The starting design is an 84-residue minibinder whose three helices sit against the tyrosine recombinase XerA from Thermoprotei.

Starting design: MSLLEEMFRELREEFIEPIELFDEFFSKNEDFNILFANFLNLYDAYKDGEVSEEEAKEEAEELKEEIDEVIEEVLEEYLEEFGR

Target: MARAGSIESLPPPPRDIREYSLEDAARLFLTILESTGWSSKTIKVYRAALKDFLKSYGRVRVGDASHMTYVQWMSSVSERVRKGVISRTTAHYYSIMVRRFLKWAGVEGVMRPFSRGERRFSGSLSWRDVEALLSASRDIIDALIVSMLAETGLRVSELLSLRLSDVDLGRGVVRVVGKYGKERIVFLGPLSRMLLEEYLASNPLPPDSRIIELSYQAVYKRLKSLAKRAGLDPRKVRPHILRHTFATEALRRGMSLAALQRLLGHSDIKVTQLYLHMTYDDVEREYYQTFASPMLTQPLQSPQQTGMYPPAMVYDTYPQHRFQHPQGYGHPHTIQAGMTPDTSRGYGRVVPSRRRGGARVR

Backbone model:
């Protein structure tokens, strides 16, 4: 793809450009883009936008065009969006491409489309909200559900299907079998690892036992109750919202989209093709760079760290007598390490590369 | 196919089209990537039966509005780098 350059780096229009029709000026503009090595994809987008504009204004001379010319055209574009004839995304690139053409041609005063920078995405919780849910936990199962969904990105169905033999606590690794038998490796975060160790110490399980024996509906009810106790809107606290929160936090901390998609296990073919050569070693490195840094997981003795930090704080939010030791667990269990082949490494080897320095995700 | 499934298909195209057209520019944008990951999570949750149709519709509509705003913002950044 040709490197995007500024319109100002293009050859200027002819000195007599004001005498051209907008159609002739657009033809010249597109020729200039071709001759200066812009990608055919970018040129195709300009051509489509200009074709739409020129249907109504192609005979107008550049010297007679104005901000009003652009506004009148944009009004017609907006009407077609309201009628569903074109998408809002198409309207955005139409307006931008035509405005940049008009600027190159010397038409002054054409205003930019509306733009706003500051926003919050409504589909995820903040990390402070996750901390509030953990502090509102009444038993270790509540804390495990929240911590594992927020630190690993597991689907609720995958969390509920985990057996002790799927977990290697020593390495902090969980083997997950998703839809169609596809395996992946995810990593336990520090809180999840610590909580799971504490849970198993008090509740020994056979290796083939499910770690959390709840239905999906039971998890859903527990999360709603946690939200109420934490002062959060219960409608905004659902199991997959914790996956959104994991994804958002990982990306904001600099994890590549490719590594994140491998951890989340999305099956979209386009995204899968982008990371075909990424190894589990690469994903592991990105995970620990993202979540295991002292500056990210938290520093010594901060007030905020106190709310999340050691098992003793979990006990402060967890009345210990509230949760009785489950009976019927017979034998101590051994983690069934290595009994399942690690076919999850079938994603080949990838040169270490990318990323953090502005690497592209492809 | 249901109206919701059509909405998901259309929404997926709204994420894919900018990548295909301006690949490098959108694939580096944090907000775009967050919304794309959230869409993929929602779609998987819907296919797995982990969200009701009503919840899925509500979240998909929110994503649609959010991605339209992010696309406009990213394209304006492209123009600033490109047209100034």

In the binder's second helix, Ile34 nestles among target Phe121, Thr248, Leu251 and Arg252, while Asn41 hydrogen-bonds to target Arg243, His244 and His266. The third helix pairs acidic side chains with target arginines, and the first makes little contact. All structures and binding outcomes here are computed, and none has been tested experimentally.

## Candidate 1

What does N33F/E76K do to the starting design?

Result: It gives a poorer predicted binder and is dropped. Binder Asn33 touches target Leu251 and Leu257, but the bulkier Phe33 keeps only Leu257. Lys76 loses the faint contacts of Glu76 and may be repelled by target Arg99 and Arg112. The binder shifts, and either swap could be responsible.

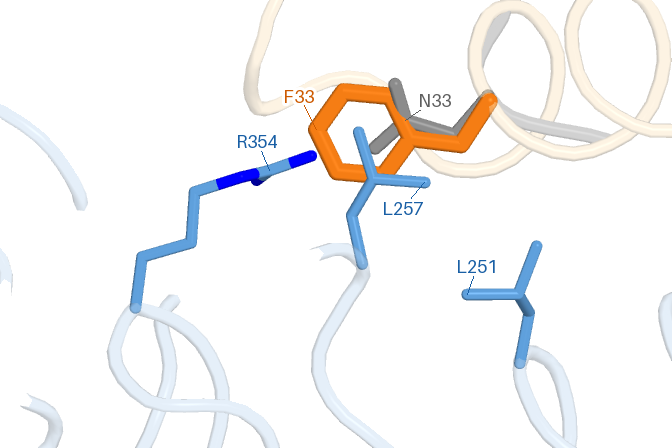
N33F is shown with target Leu251, Leu257 and Arg354 in blue, the old side chain overlaid in gray and the new one in orange. The close-ups each come from a single predicted structure, whose polar contacts are dashed; the text counts only contacts that most of the models share.

## Candidate 2

How does L35R/E76D fare?

Result: The pair is predicted to be neutral and is not kept. Binder Arg35 lies against target Phe121, as leucine does, and adds a hydrogen bond to the target's Arg120 backbone. Asp76 forms a salt bridge with target Arg99, but salt bridges lost elsewhere may offset these gains.

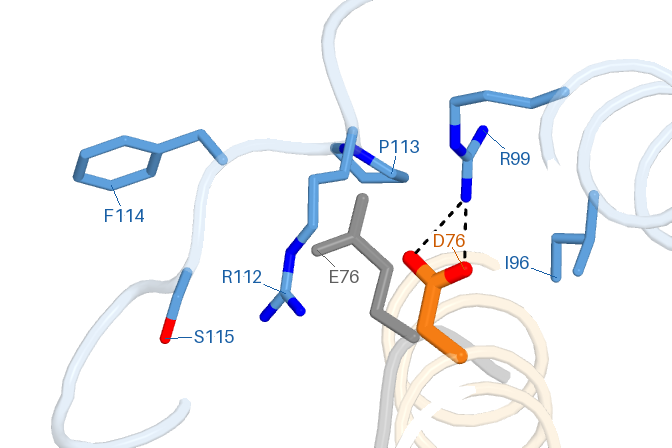
E76D is shown near target Ile96, Arg99 and Arg112.

## Candidate 3

What follows from I16L/L21M in the first helix?

Result: Predicted binding is about the same, so the starting design stays. Binder Leu16 preserves the contact with target Lys270, and Met21 settles against target Tyr93, which Leu21 only grazes. Both swaps conserve hydrophobic character, which may explain the indifference.

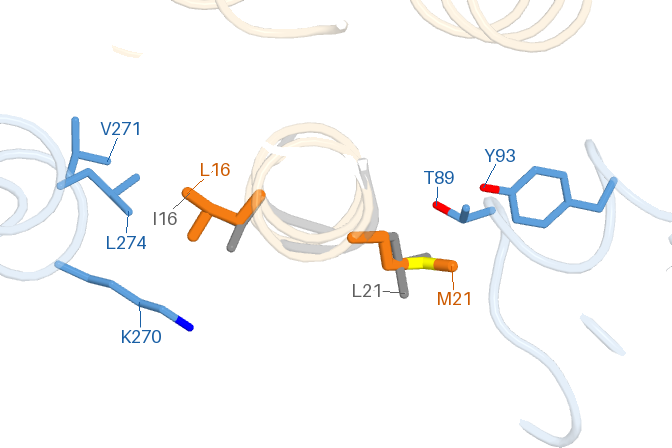
L21M and I16L are shown with target Tyr93, Lys270 and Val271.

## Candidate 4

What is the effect of N38F/L79I?

Result: This is a better predicted binder and becomes the working design. In the second helix, Asn38 touches only target His244, whereas Phe38 also reaches Phe121 and Ser124. In the third, residue 79 moves from target Arg100 to Tyr93 and Ile96, more natural partners for a hydrophobic side chain. Both swaps plausibly bury more nonpolar surface, and their contributions cannot be separated.

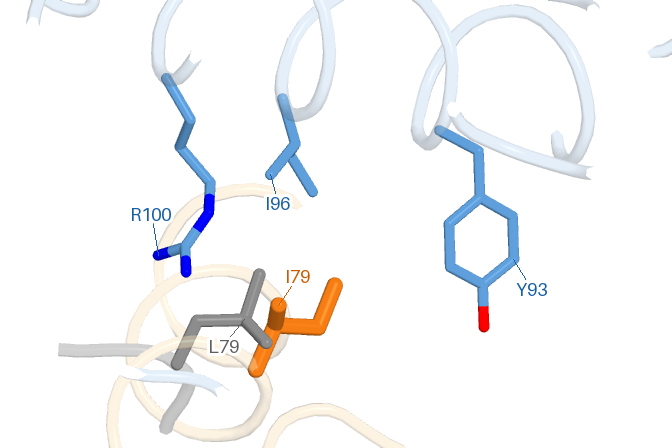
L79I is shown with target Tyr93, Ile96 and Arg100.

## Candidate 5

How does the working design respond to E50Q/E69M?

Result: The pair is predicted to be strongly deleterious and is discarded. Binder Glu50, in a loop, rests against target Val156 and Tyr216 and makes a backbone hydrogen bond to the latter, while Glu69 has no steady partner. The candidate cannot be placed reliably on the target, so contacts offer no explanation. Removing negative charge opposite a basic surface may contribute.

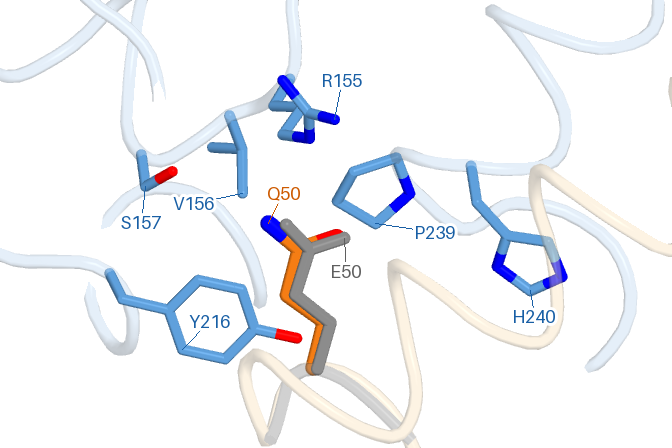
E50Q is overlaid on the earlier pose near target Arg155, Val156 and Tyr216.

## Candidate 6

What happens with I67L/F82G in the third helix?

Result: These swaps are predicted to destabilize the complex and are left behind. Neither original residue holds the target, and Gly82 only brushes it. Yet the binder shifts, and its second helix loses contacts with target Leu251 and Leu257. An indirect cause is possible, such as glycine loosening the helix end.

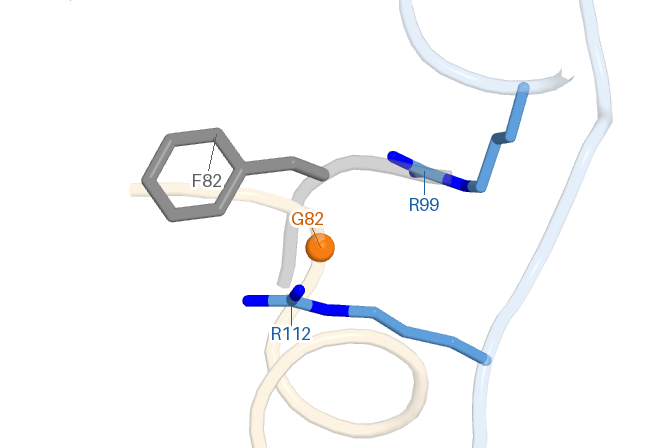
F82G is shown near target Arg99 and Arg112.

## Candidate 7

Where does L4V/E30T lead?

Result: The pair is predicted to be beneficial and joins N38F/L79I in the working design. Binder Glu30 forms a salt bridge with target Arg252. The smaller Thr30 gives that up but fits against both Arg252 and Leu251, perhaps suiting this partly nonpolar patch. Binder residue 4 has no lasting target contact in either form, though an indirect contribution remains possible.

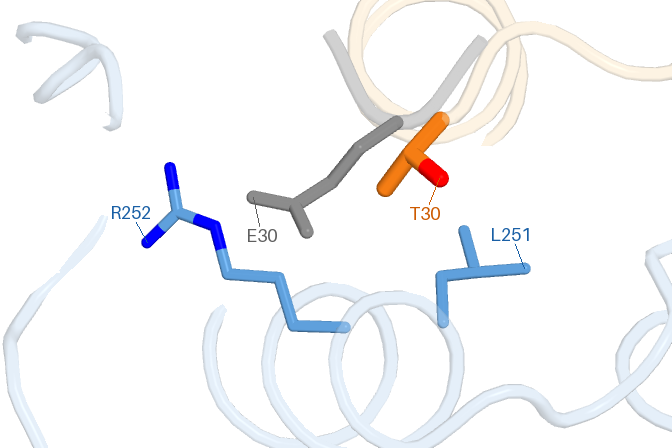
E30T is shown with target Leu251 and Arg252.

## Candidate 8

What does I16L/K64Q bring?

Result: Predicted binding is essentially unchanged, and neither swap is kept. Binder residue 16 skims target Val271 and Leu274 before and after. Replacing Lys64 removes a positive charge beside target Arg88 and lets Gln64 lean on it, but that apparent relief brings no clear benefit.

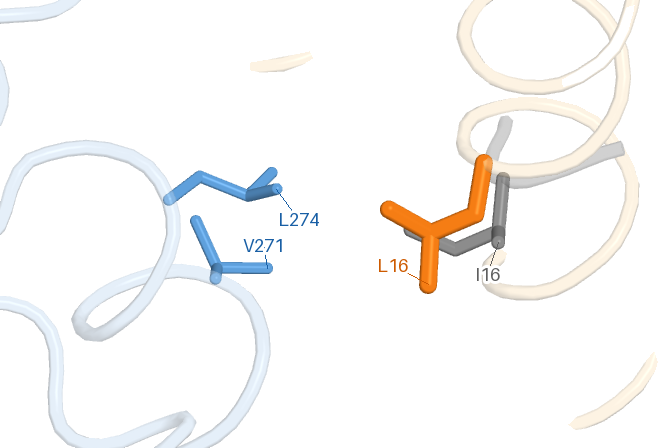
I16L is shown with target Val271 and Leu274.

## Candidate 9

And what about E6K/K64Q?

Result: This pair is also predicted to be neutral, leaving the working design as it is. Binder residue 6 stays off the interface, and Gln64 again meets target Arg88. Together, the two K64Q candidates suggest that the repulsion there costs little.

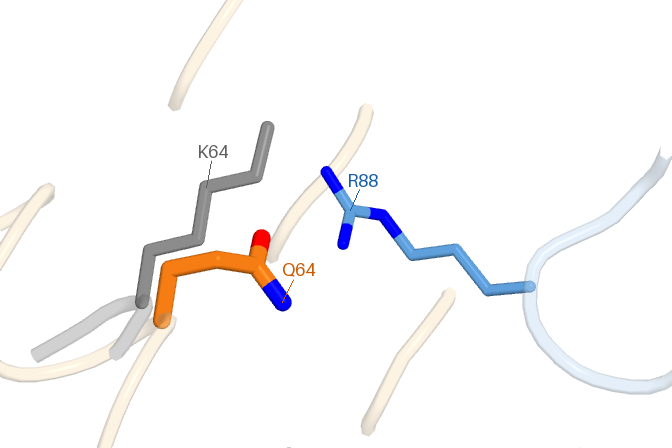
K64Q is shown beside target Arg88.

## Candidate 10

How does N41F/E69R compare with the working design?

Result: It is a far poorer predicted binder and is set aside. Binder Phe41 reaches target Ala247 and Leu264 but forfeits the hydrogen bonds of Asn41 to target Arg243, His244 and His266. Covering those polar groups without satisfying them is probably costly. Binder Arg69 touches target Phe114 but puts positive charge where Glu69 grazes target Arg119, so it may share the blame.

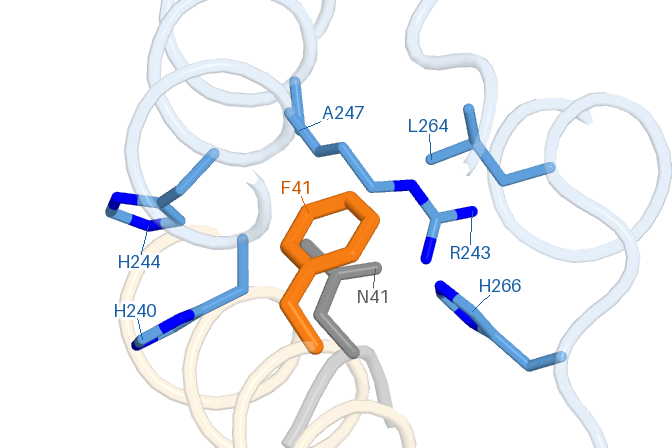
N41F is shown among target Arg243, His244, Ala247, Leu264 and His266.

## Candidate 11

What comes of T30K/F38N?

Result: The swaps are predicted to destabilize the complex greatly, so Thr30 and Phe38 stay. Binder Lys30 trades packing against target Leu251 and Arg252 for a hydrogen bond to the Arg252 backbone. Asn38 retains target His244 but lets go of Phe121, Gly123 and Ser124. Thinner packing at both sites is a likely cause.

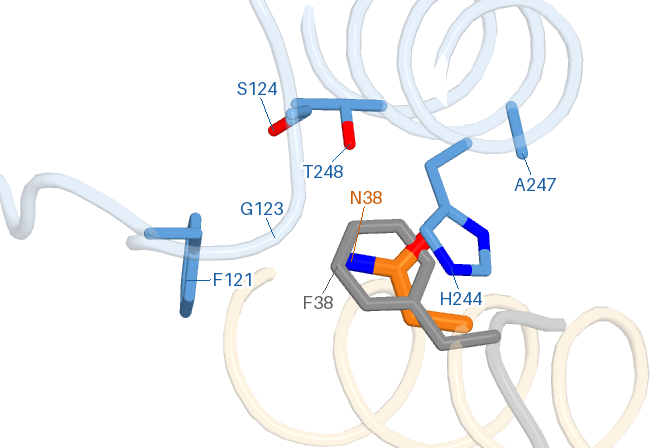
F38N is shown with target Phe121, Gly123, Ser124 and His244.

## Candidate 12

What does E50D/I71P do?

Result: It is predicted to be deleterious and is not adopted. The shorter binder Asp50 still touches target Tyr216 but lacks the backbone hydrogen bond. Pro71 loses the contact of Ile71 with target His92 and may also distort the third helix, since proline cannot donate a helical hydrogen bond.

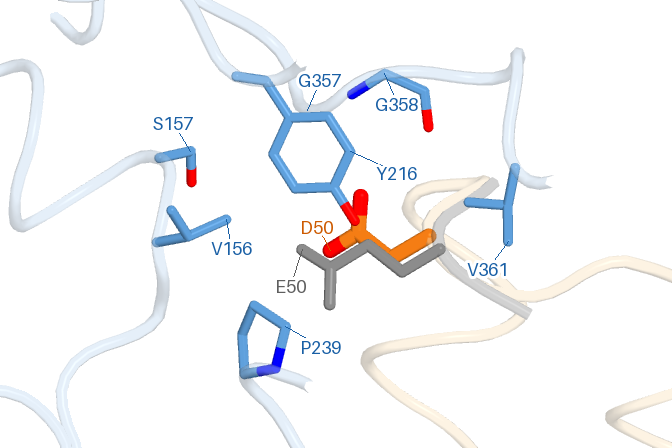
E50D is shown near target Val156, Ser157 and Tyr216.

## Candidate 13

How does R12H/F38T turn out?

Result: The candidate is a much poorer predicted binder and is dropped. Binder His12 replaces a salt bridge to target Asp268 with a hydrogen bond and packing. Thr38 hydrogen-bonds to target His244 but loses Phe121, Gly123 and Ser124. A small polar residue again seems a weak substitute for the ring, although R12H may also matter.

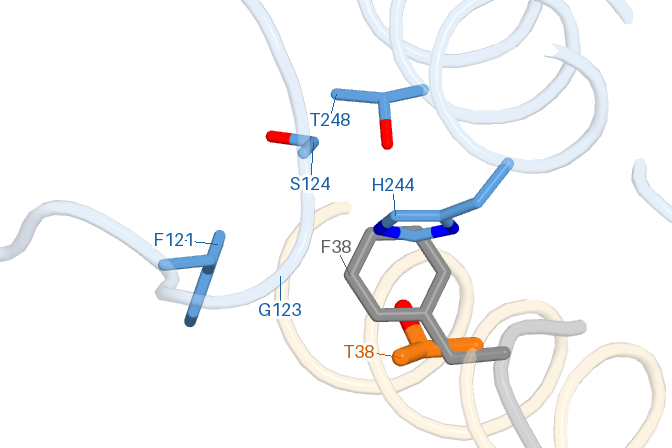
F38T is shown with target Phe121, Gly123, Ser124 and His244.

## Candidate 14

What is the outcome of I19M/F22Y?

Result: The pair is predicted to be neutral and is not carried forward. Binder Met19 loses a glancing contact with target Tyr275, while Tyr22 gains a hydrogen bond to target Tyr93, which Phe22 hardly reaches. That bond may simply replace one to water.

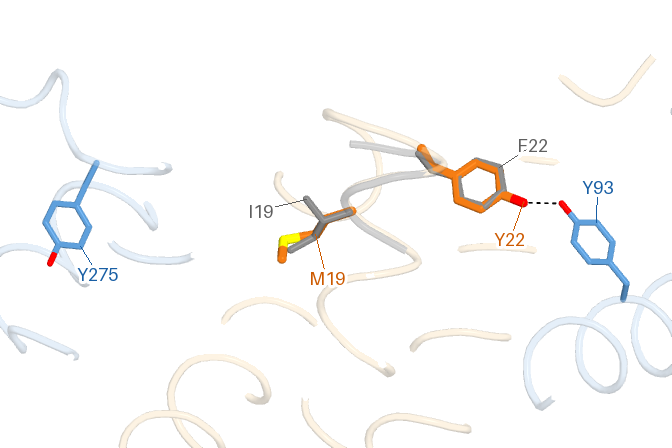
F22Y and I19M are shown with target Tyr93 and Tyr275.

## What the predictions favor

The best design overall is candidate 7, which carries L4V/E30T/N38F/L79I and is a far better predicted binder than the start.

Final design: MSLVEEMFRELREEFIEPIELFDEFFSKNTDFNILFAFFLNLYDAYKDGEVSEEEAKEEAEELKEEIDEVIEEVLEEYIEEFGR

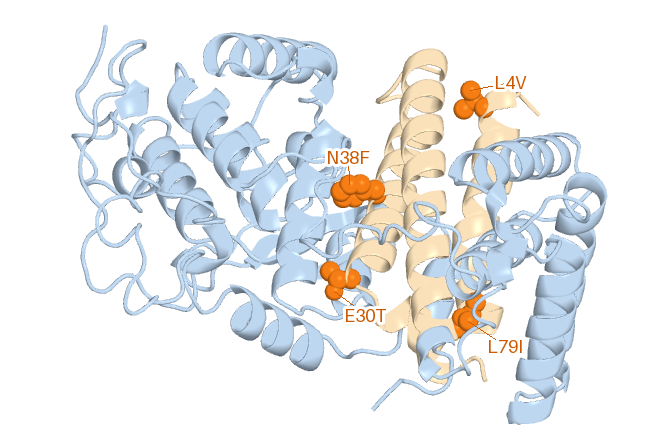
The final complex is shown with the target in pale blue, the binder in pale orange and the L4V/E30T/N38F/L79I side chains as orange spheres.

The predictions favor a second helix that combines nonpolar packing with well-placed polar groups. That means an aromatic ring at binder position 38 between target Phe121 and His244, hydrophobic Ile34 nearby, compact Thr30 against target Leu251 and Arg252, and hydrogen-bonding Asn41. On the third helix, hydrophobic Leu75 and Ile79 cover target Tyr93 and Ile96. Around these patches, binder Asp44, Asp48, Glu59 and Glu73 pair with basic target residues, and binder Arg12 pairs with target Asp268.

Because the swaps come in pairs, advice on single positions is inferred. The predictions disfavor small polar residues at binder position 38, phenylalanine at 33 or 41, replacing the glutamates at 50 and 69, and proline or glycine in the third helix. Conservative swaps along the first helix offer little predicted gain, even when they add a contact.